The target was a head decoration protein, from a bacterial source. Its binding site was mostly loop: a stretch around Asp54 and Thr56, another from Pro98 to Thr102, and a turn at Gln33, flanked by Tyr51 and Gln52 on a strand and Glu105 on a helix. That surface was polar and rich in acidic residues and threonines.

The binder was a nanobody, numbered here sequentially rather than by an antibody scheme. All structures and outcomes below were model predictions, and none came from an experiment.

Target sequence: MPVIIEGKRLNDILKWEESNYYSREKATIAAGQILTLAAVVGKQTANGKIYQIDFTASDGTENAYGFVIADYDAASGDIEGVVIVREAIVAKDSLVFPETATQPESDAALAQLKSAGIIEREEA

Starting design: EVQLVESGGGLVQTGDSLRLSCAASGSDLDISGMAWFRQAPGKQRELVARVPRDGSTIYADFAKVRFTISRDTAKQTVYLQMSSLRPEDTAVYYCAVTAGHLSYWGQGTQVTVSS

The predicted pose of the binder on its target:
């Protein structure tokens, strides 16, 4: 009888991390960015700020830096956020990529995350 | 905010050519990539071709020989020249753009290739 609009929760995505102060980094989410939980992000080399990964860019944001652990709305300007950047286990197929990403692009980004110790697993 | 207008679709015969165009408009456009995708009935949407910021061209295997993507940065327009069209090319063709690290889609233009 109740109608519930389900959203993803962090524990549906992040299954393990080494520790919250080791695996997580504070970061500046760039103005104009709207990021959903588990969105894969890149870091722009020139300004060090966090953007949704953009496989068509050449400014550093084409590379997977990590993923966000909350929704962020930076429409009105830069905001502070938290990114998982190393040593974590996520649920398989739980990370969010741009709608225009191809499978080879997302696979390459997952390989970059794996080199930082962020791996996907199926867990019960 | 980005708006995309596709044009150039229609009904053609096997062996014909078509040129699709997509114009991007809006204020403060910082477009990093422009692309064409297609979706045939009952199938998933698939990349046809893409031009990233560096100006290179990326094609799906089915498109490498018969299709050519080009980008006019002055007009903020992307084109898809389709040659030697076949019935299996029948689909809705979508323009897609990445701007401000966000994805934008056009409304789609129907291409129908009769035998």
């Amino acid at each position: 009888m109740p109608v519930i609009i389900e959203g993803k929760r962090l524990n549906d995505i992040l299954k393990w991390e080494e520790s919250n102060y080791y695996s997580r980094e504070k970061a500046t989410i760039a103005a104009g960015q709207i990021l959903t939980l588990a969105a894969v992000v890149g870091k722009q080399t020139a300004n060090g700020k966090i953007y949704q990964i953009d496989f068509t860019a050449s400014d550093g944001t084409e590379n997977a830096y990590g993923f966000v652990i909350a929704d962020y709305d930076a429409a009105s300007g830069d905001i502070e956020g938290v990114v998982i950047v190393r040593e974590a286990i996520v649920a398989k197929d739980s990370l969010v990529f741009p709608e225009t990403a191809t499978q080879p692009e997302s696979d390459a980004a997952l390989a970059q995350l794996k080199s930082a110790g962020i791996i996907e697993r199926e867990e019960a | 905010e980005v708006q995309l207008v596709e044009s150039g679709g229609g009904l053609v015969q096997t062996g014909d050519s078509l040129r699709l165009s997509c114009a991007a408009s809006g204020s403060d456009l910082d477009i990093s990539g422009m692309a064409w995708f297609r979706q045939a009935p009952g199938k998933q949407r698939e990349l046809v071709a893409r031009v990233p910021r560096d100006g290179s061209t990326i094609y799906a295997d089915f498109a490498k020989v018969r299709f050519t993507i080009s980008r006019d940065t002055a007009k903020q327009t992307v084109y898809l020249q389709m040659s030697s069209l076949r019935p299996e090319d029948t689909a809705v063709y979508y323009c897609a753009v990445t701007a401000g690290h966000l994805s934008y889609w056009g409304q789609g233009t129907q291409v129908t290739v009769s035998s």

Each variant was built on the working design, the best so far, and compared with it. The first carried S103N in CDR3, where the serine had hydrogen-bonded to target Thr100. The swap modified the binder, and its predicted affinity fell. Asn103 bonded to target Gln52 and Thr100, but binder Trp105 stopped resting against target Glu99, which may have offset the gain.

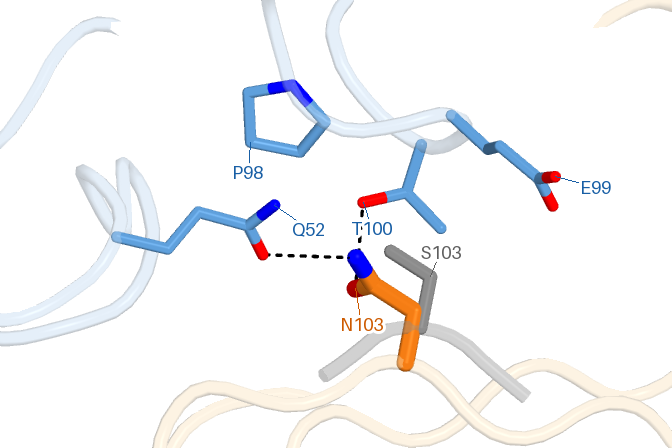
S103N near target Gln52, Glu99 and Thr100, with the old side chain gray, the new one orange and target residues blue. Throughout, dashed lines are the polar contacts of just the one model drawn; only those that persist from model to model count as bonds in the text.

S32D and S103T came together. Ser32, in CDR1, had hydrogen-bonded to target Asp54 and Thr56, and Ser103 to target Thr100. Predicted binding under the pair was impaired. Asp32 put a negative charge beside target Asp54, and Thr103 only grazed target Thr100. Either repulsion or the missing hydrogen bonds could have been responsible.

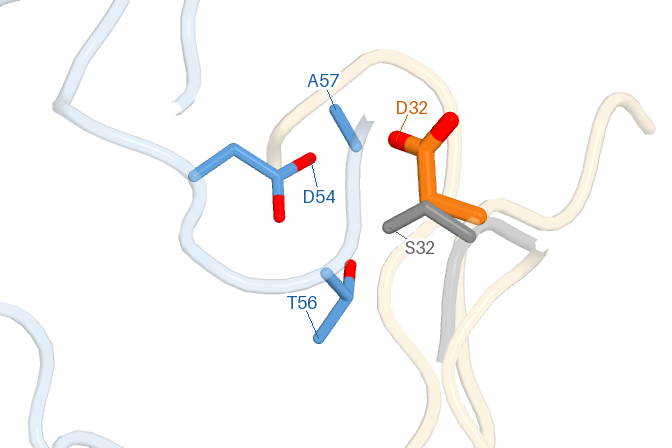
S32D beside target Asp54, Thr56 and Ala57.

T98P replaced a CDR3 threonine that lightly brushed target Asp54, Thr56 and Thr100. The modeled complex suggested much looser binding, and the nanobody could no longer be placed reliably. Since the threonine touched so little, proline's rigid backbone probably disturbed the shape of the loop.

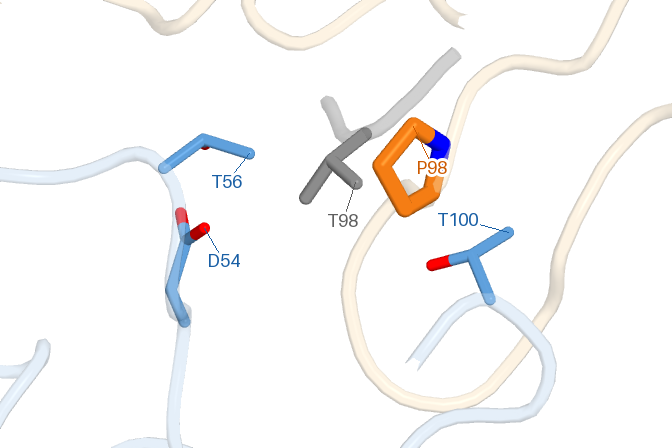
T98P with target Asp54, Thr56 and Thr100.

R50L altered CDR2, where the arginine lay against target Thr56, bonded to the backbone of target Thr100 and formed a salt bridge with target Glu105. Of the two designs, the working one was predicted to bind far better. No dependable complex emerged, likely because leucine could supply neither the charge nor the hydrogen bond.

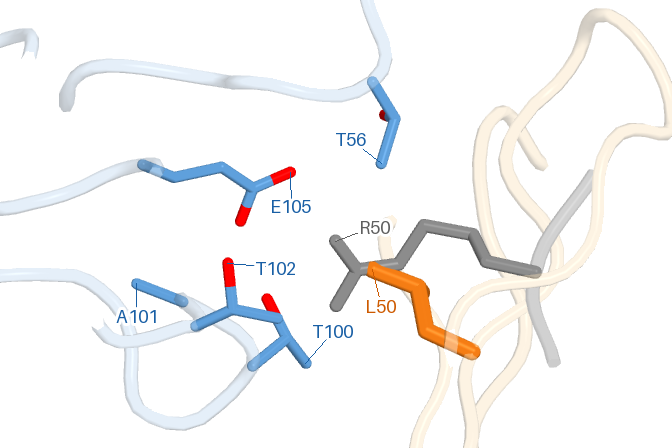
R50L with target Thr56, Thr100 and Glu105.

S32H and G33Q enlarged two CDR1 neighbors: the serine bonded to target Asp54 and Thr56, and a glycine that just reached Thr56. Computed affinity dropped sharply, and the binding position became uncertain. Crowding was plausible, though neither swap could be singled out.

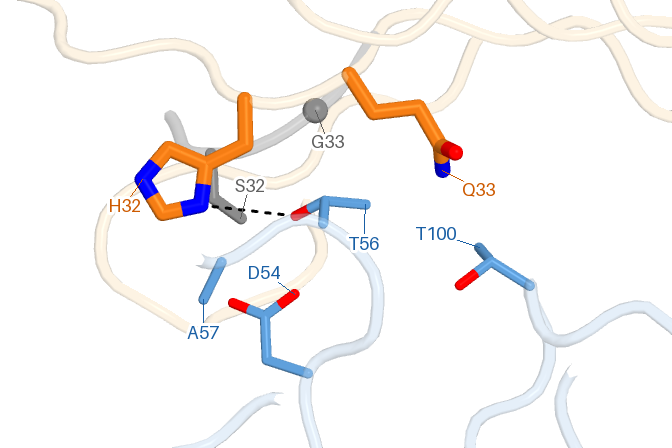
S32H and G33Q near target Asp54, Thr56 and Thr100.

S32F changed that same serine alone, at its contact with target Asp54 and Thr56. Predicted binding was severely impaired, with no trustworthy arrangement of the chains. A large ring without a hydroxyl seemed ill suited to this close, polar spot.

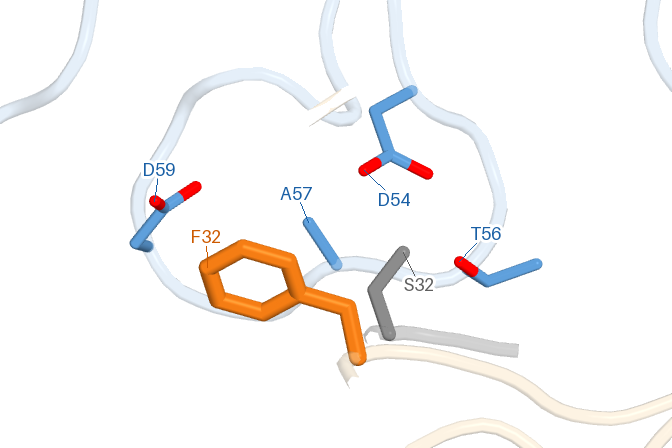
S32F beside target Asp54, Thr56 and Asp59.

S103W put tryptophan in place of the serine bonded to target Thr100. Modeling suggested that this greatly loosened binding. The complex was left undefined, perhaps because the indole was too broad to fit along the target's loop.

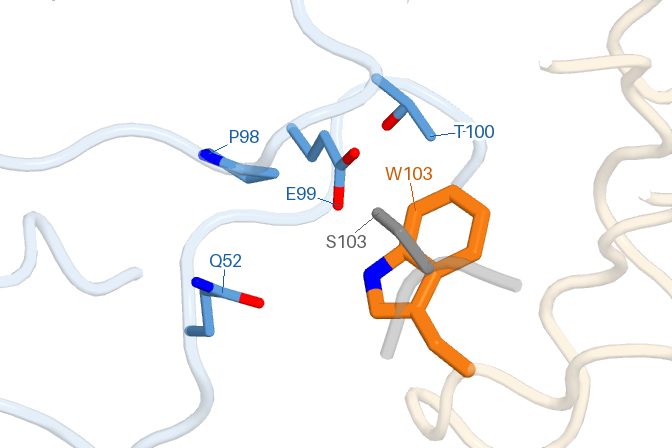
S103W with target Gln52, Pro98, Glu99 and Thr100.

G100Y replaced a CDR3 glycine whose backbone hydrogen-bonded to target Gln33. Between this variant and the working design, the prediction favored the working design. Tyr100 kept the backbone bond and added nothing, so the contacts did not explain the decline.

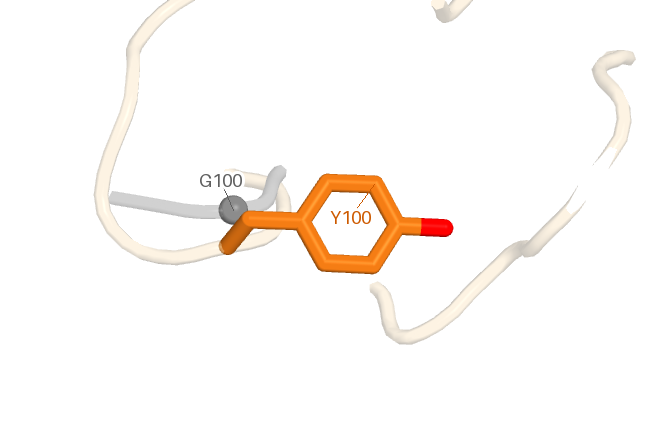
G100Y, with no target residue near enough to be drawn.

S103E brought an acidic side chain to the serine's contact with target Thr100. With this swap, predicted affinity rose. Glu103 lay along target Pro98, Glu99 and Thr100, bonding to the backbone of the latter two while keeping a hydrogen bond to Thr100. Binder His101 also gained bonds to target Gln52, Asp54 and Asp59. Glutamate apparently had the reach, which asparagine lacked, to offer its oxygens to the loop's backbone amides, outweighing the like charge of target Glu99. This variant became the working design.

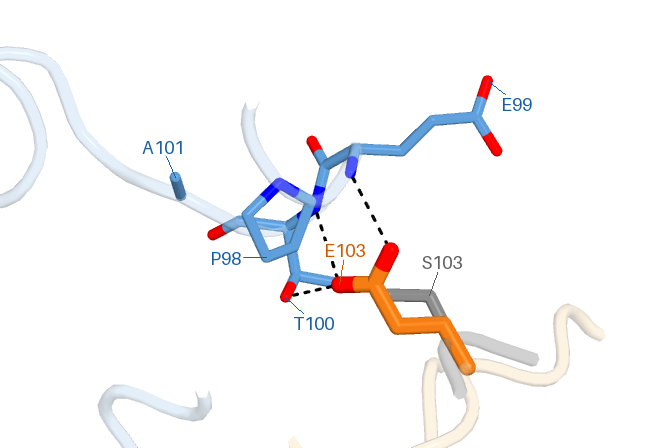
S103E along target Pro98, Glu99, Thr100 and Ala101.

G33L and L102V followed. Gly33 had only skimmed target Thr56, and Leu102, in CDR3, had marginal contact with target Gly32, Gln33, Ile34 and Gln52. Computed binding under the pair was improved. Leu33 nestled against target Thr56 and Thr100, while Val102 stayed peripheral. Binder Phe37 and Ile58 gained contact with target Glu99 and Thr102 respectively, though binder Ser32 lost its bond to target Asp54. Leucine covering the threonine methyl groups was an attractive explanation, but the swaps were not separated. Both were carried forward.

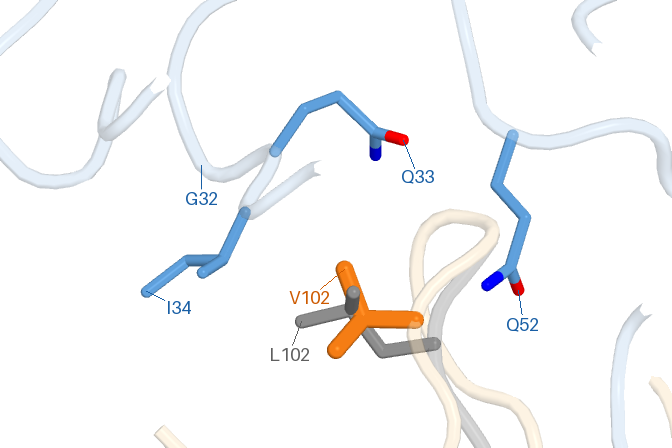
L102V near target Gly32, Gln33, Ile34 and Gln52.

S32T and T98V changed two residues that now sat loosely, Ser32 by target Asp54 and Thr56, and Thr98 by target Asp54 and Thr100. The model suggested far weaker binding and gave no reliable placement. That left no contacts to explain why such modest swaps cost so much.

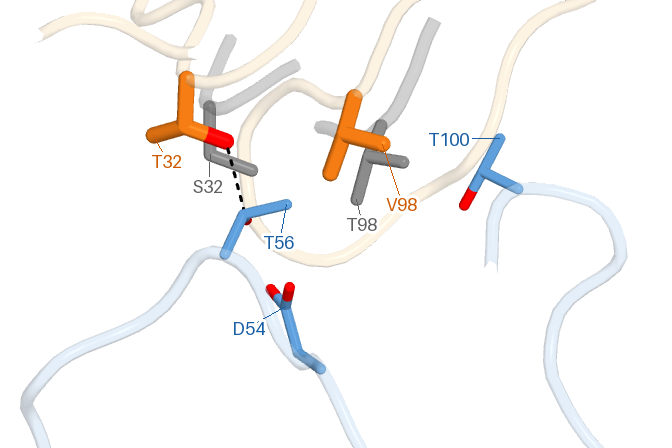
T98V and S32T with target Asp54, Thr56 and Thr100.

I58T was then paired with T98V. Ile58, in CDR2, had leaned on target Thr102, while Thr98 hardly met the target. Neither this variant nor the working design was predicted to be the clearly better binder. Val98 settled against target Thr100, but Thr58 drew back from target Thr102 and binder Gly100 lost its bond to target Gln33. Gains and losses may have canceled, and the swaps were not kept.

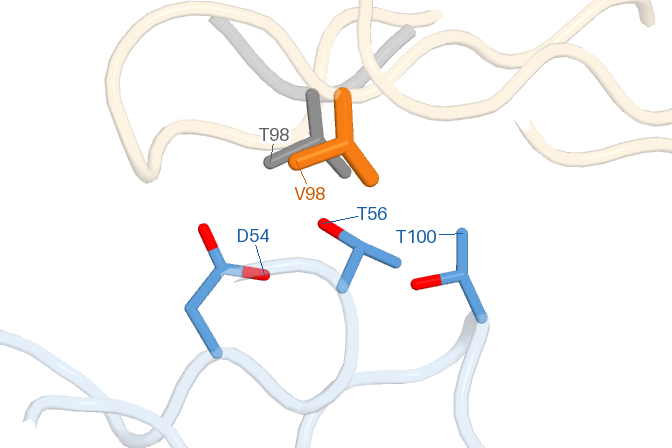
T98V with target Asp54, Thr56 and Thr100.

P52T replaced a CDR2 proline resting on target Thr56. Predicted affinity held steady. Thr52 made only faint contact there, suggesting that the proline's contribution was small. The working design kept proline.

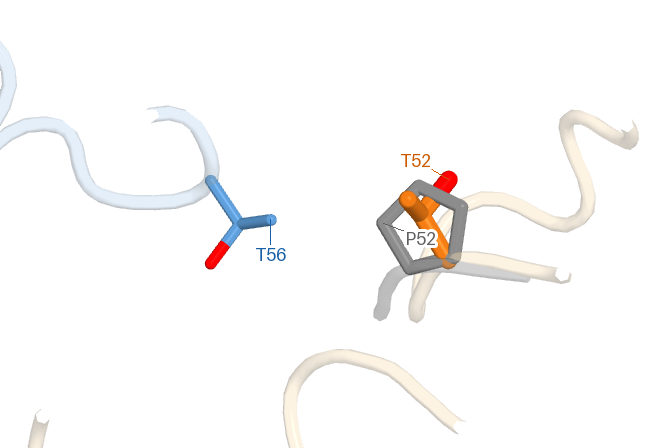
P52T beside target Thr56.

D28G and S32T were both in CDR1, where Asp28 had no lasting target contact and Ser32 grazed target Asp54 and Thr56. Modeled binding was preserved. Gly28 stayed clear of the target, and Thr32 hydrogen-bonded to target Thr56, apparently too little to make a difference. Neither swap was adopted from this variant.

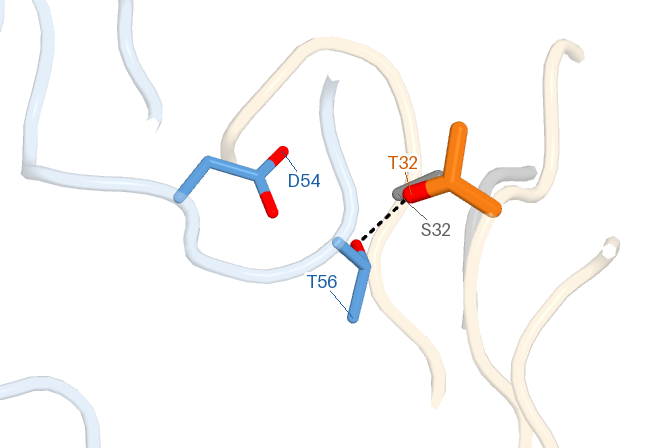
S32T beside target Asp54 and Thr56.

S32T was next combined with G100N, changing the loosely placed serine and the glycine whose backbone bonded to target Gln33. The modeled complex suggested tighter binding. Thr32 hydrogen-bonded to target Asp54 and Thr56, also through its backbone to the latter, and fitted against target Thr56 and Ala57. Asn100 retained the bond to target Gln33, while binder Ile58 lost its contact with target Thr102. Threonine seemed to supply both a hydroxyl and a useful methyl, but its mixed earlier results suggested that the benefit depended on its partner. Both swaps entered the working design.

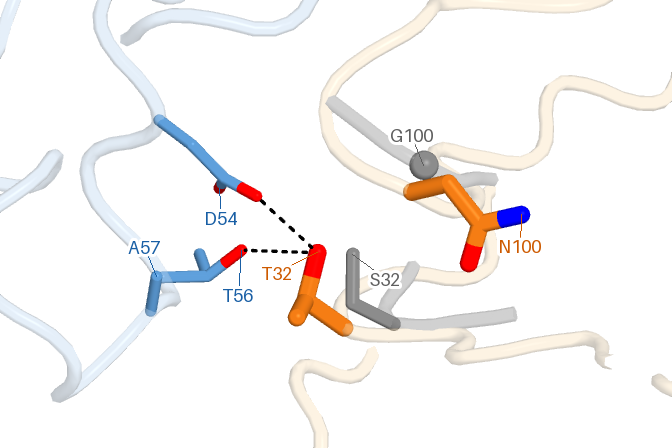
S32T and G100N, with target Asp54, Thr56 and Ala57.

R50Y and E103Y replaced the arginine paired with target Glu105 and the glutamate bonded to the target's Glu99 and Thr100 backbone. The working design was by far the better predicted binder. The variant found no convincing position, probably because two polar anchors had given way to bulky rings at once.

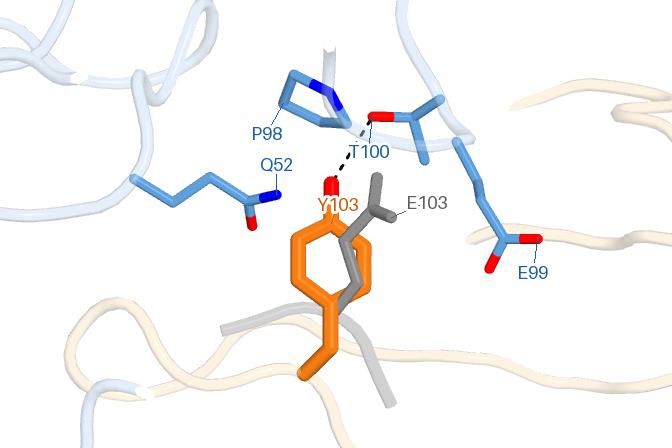
E103Y with target Gln52, Pro98, Glu99 and Thr100.

T32E and V102T changed the threonine bonded to target Asp54 and Thr56 and the valine at the edge of target Gly32 and Gln33. Predicted affinity fell steeply. Thr102 of the binder gained a bond to target Gln33, but Glu32 lost the threonine's bonds and set its charge near target Asp54. This echoed the aspartate variant and pointed to position 32, without isolating it.

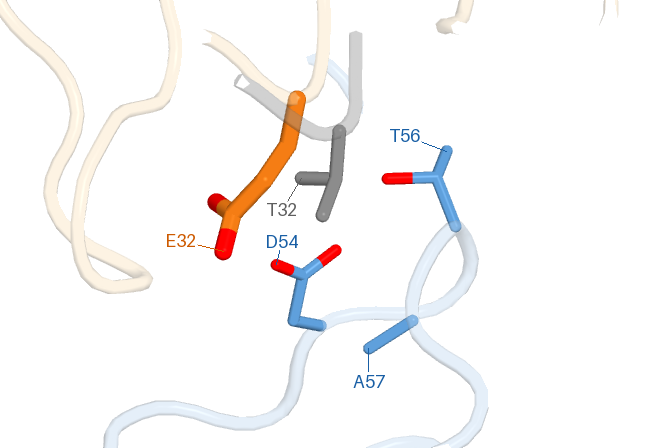
T32E beside target Asp54, Thr56 and Ala57.

L33P replaced the leucine that spanned target Thr56 and Thr100. Computed binding was greatly impaired. Pro33 reached only Thr56, and binder Thr32 lost its hydrogen bonds to target Asp54 and Thr56, although binder Trp105 gained contacts. Proline probably bent CDR1 enough to misalign its neighbor.

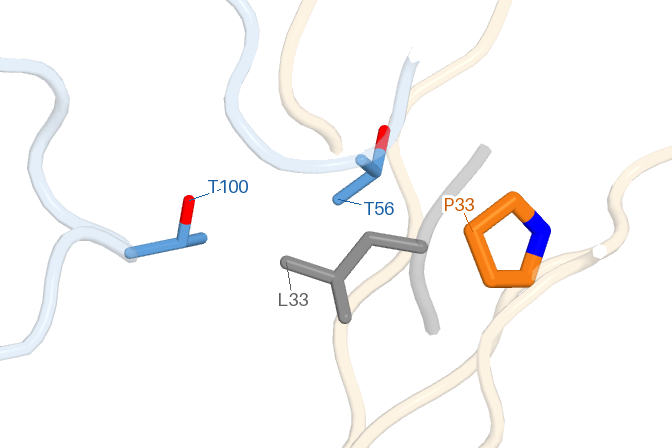
L33P with target Thr56 and Thr100.

The best design overall carried S32T, G33L, G100N, L102V and S103E. It was predicted to bind far better than the start, with a confidently modeled interface.

Final design: EVQLVESGGGLVQTGDSLRLSCAASGSDLDITLMAWFRQAPGKQRELVARVPRDGSTIYADFAKVRFTISRDTAKQTVYLQMSSLRPEDTAVYYCAVTANHVEYWGQGTQVTVSS

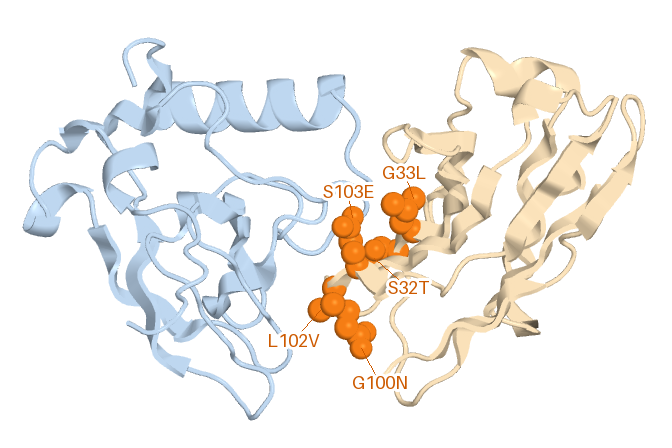
The final complex, with the target pale blue, the binder pale orange and side chains that differ from the start as orange spheres.

The predictions favored a binder that held both the target's Asp54–Thr56 stretch and its Pro98–Thr100 loop. On the binder, that meant a small hydroxyl side chain at 32, a nonpolar leucine at 33 bridging the target's threonines, arginine at 50 to meet target Glu105, and glutamate at 103 to accept hydrogen bonds from the target's backbone. Binder His101 engaged target Tyr51, Asp54 and Asp59, while framework Phe37, Arg45 and Trp105 met target Glu99 and Thr100, the arginine through a salt bridge. Those four were never varied, so their importance was inferred from contacts alone. Binder positions 28, 52 and 58 appeared more forgiving.

The predictions disfavored aromatic rings at binder positions 32, 100 and 103, proline at 33 or 98, loss of Arg50, and acidic residues at 32. Even on this acidic target, a negative charge was predicted to help where it faced backbone amides, whereas variants that placed one against target Asp54 fared worse.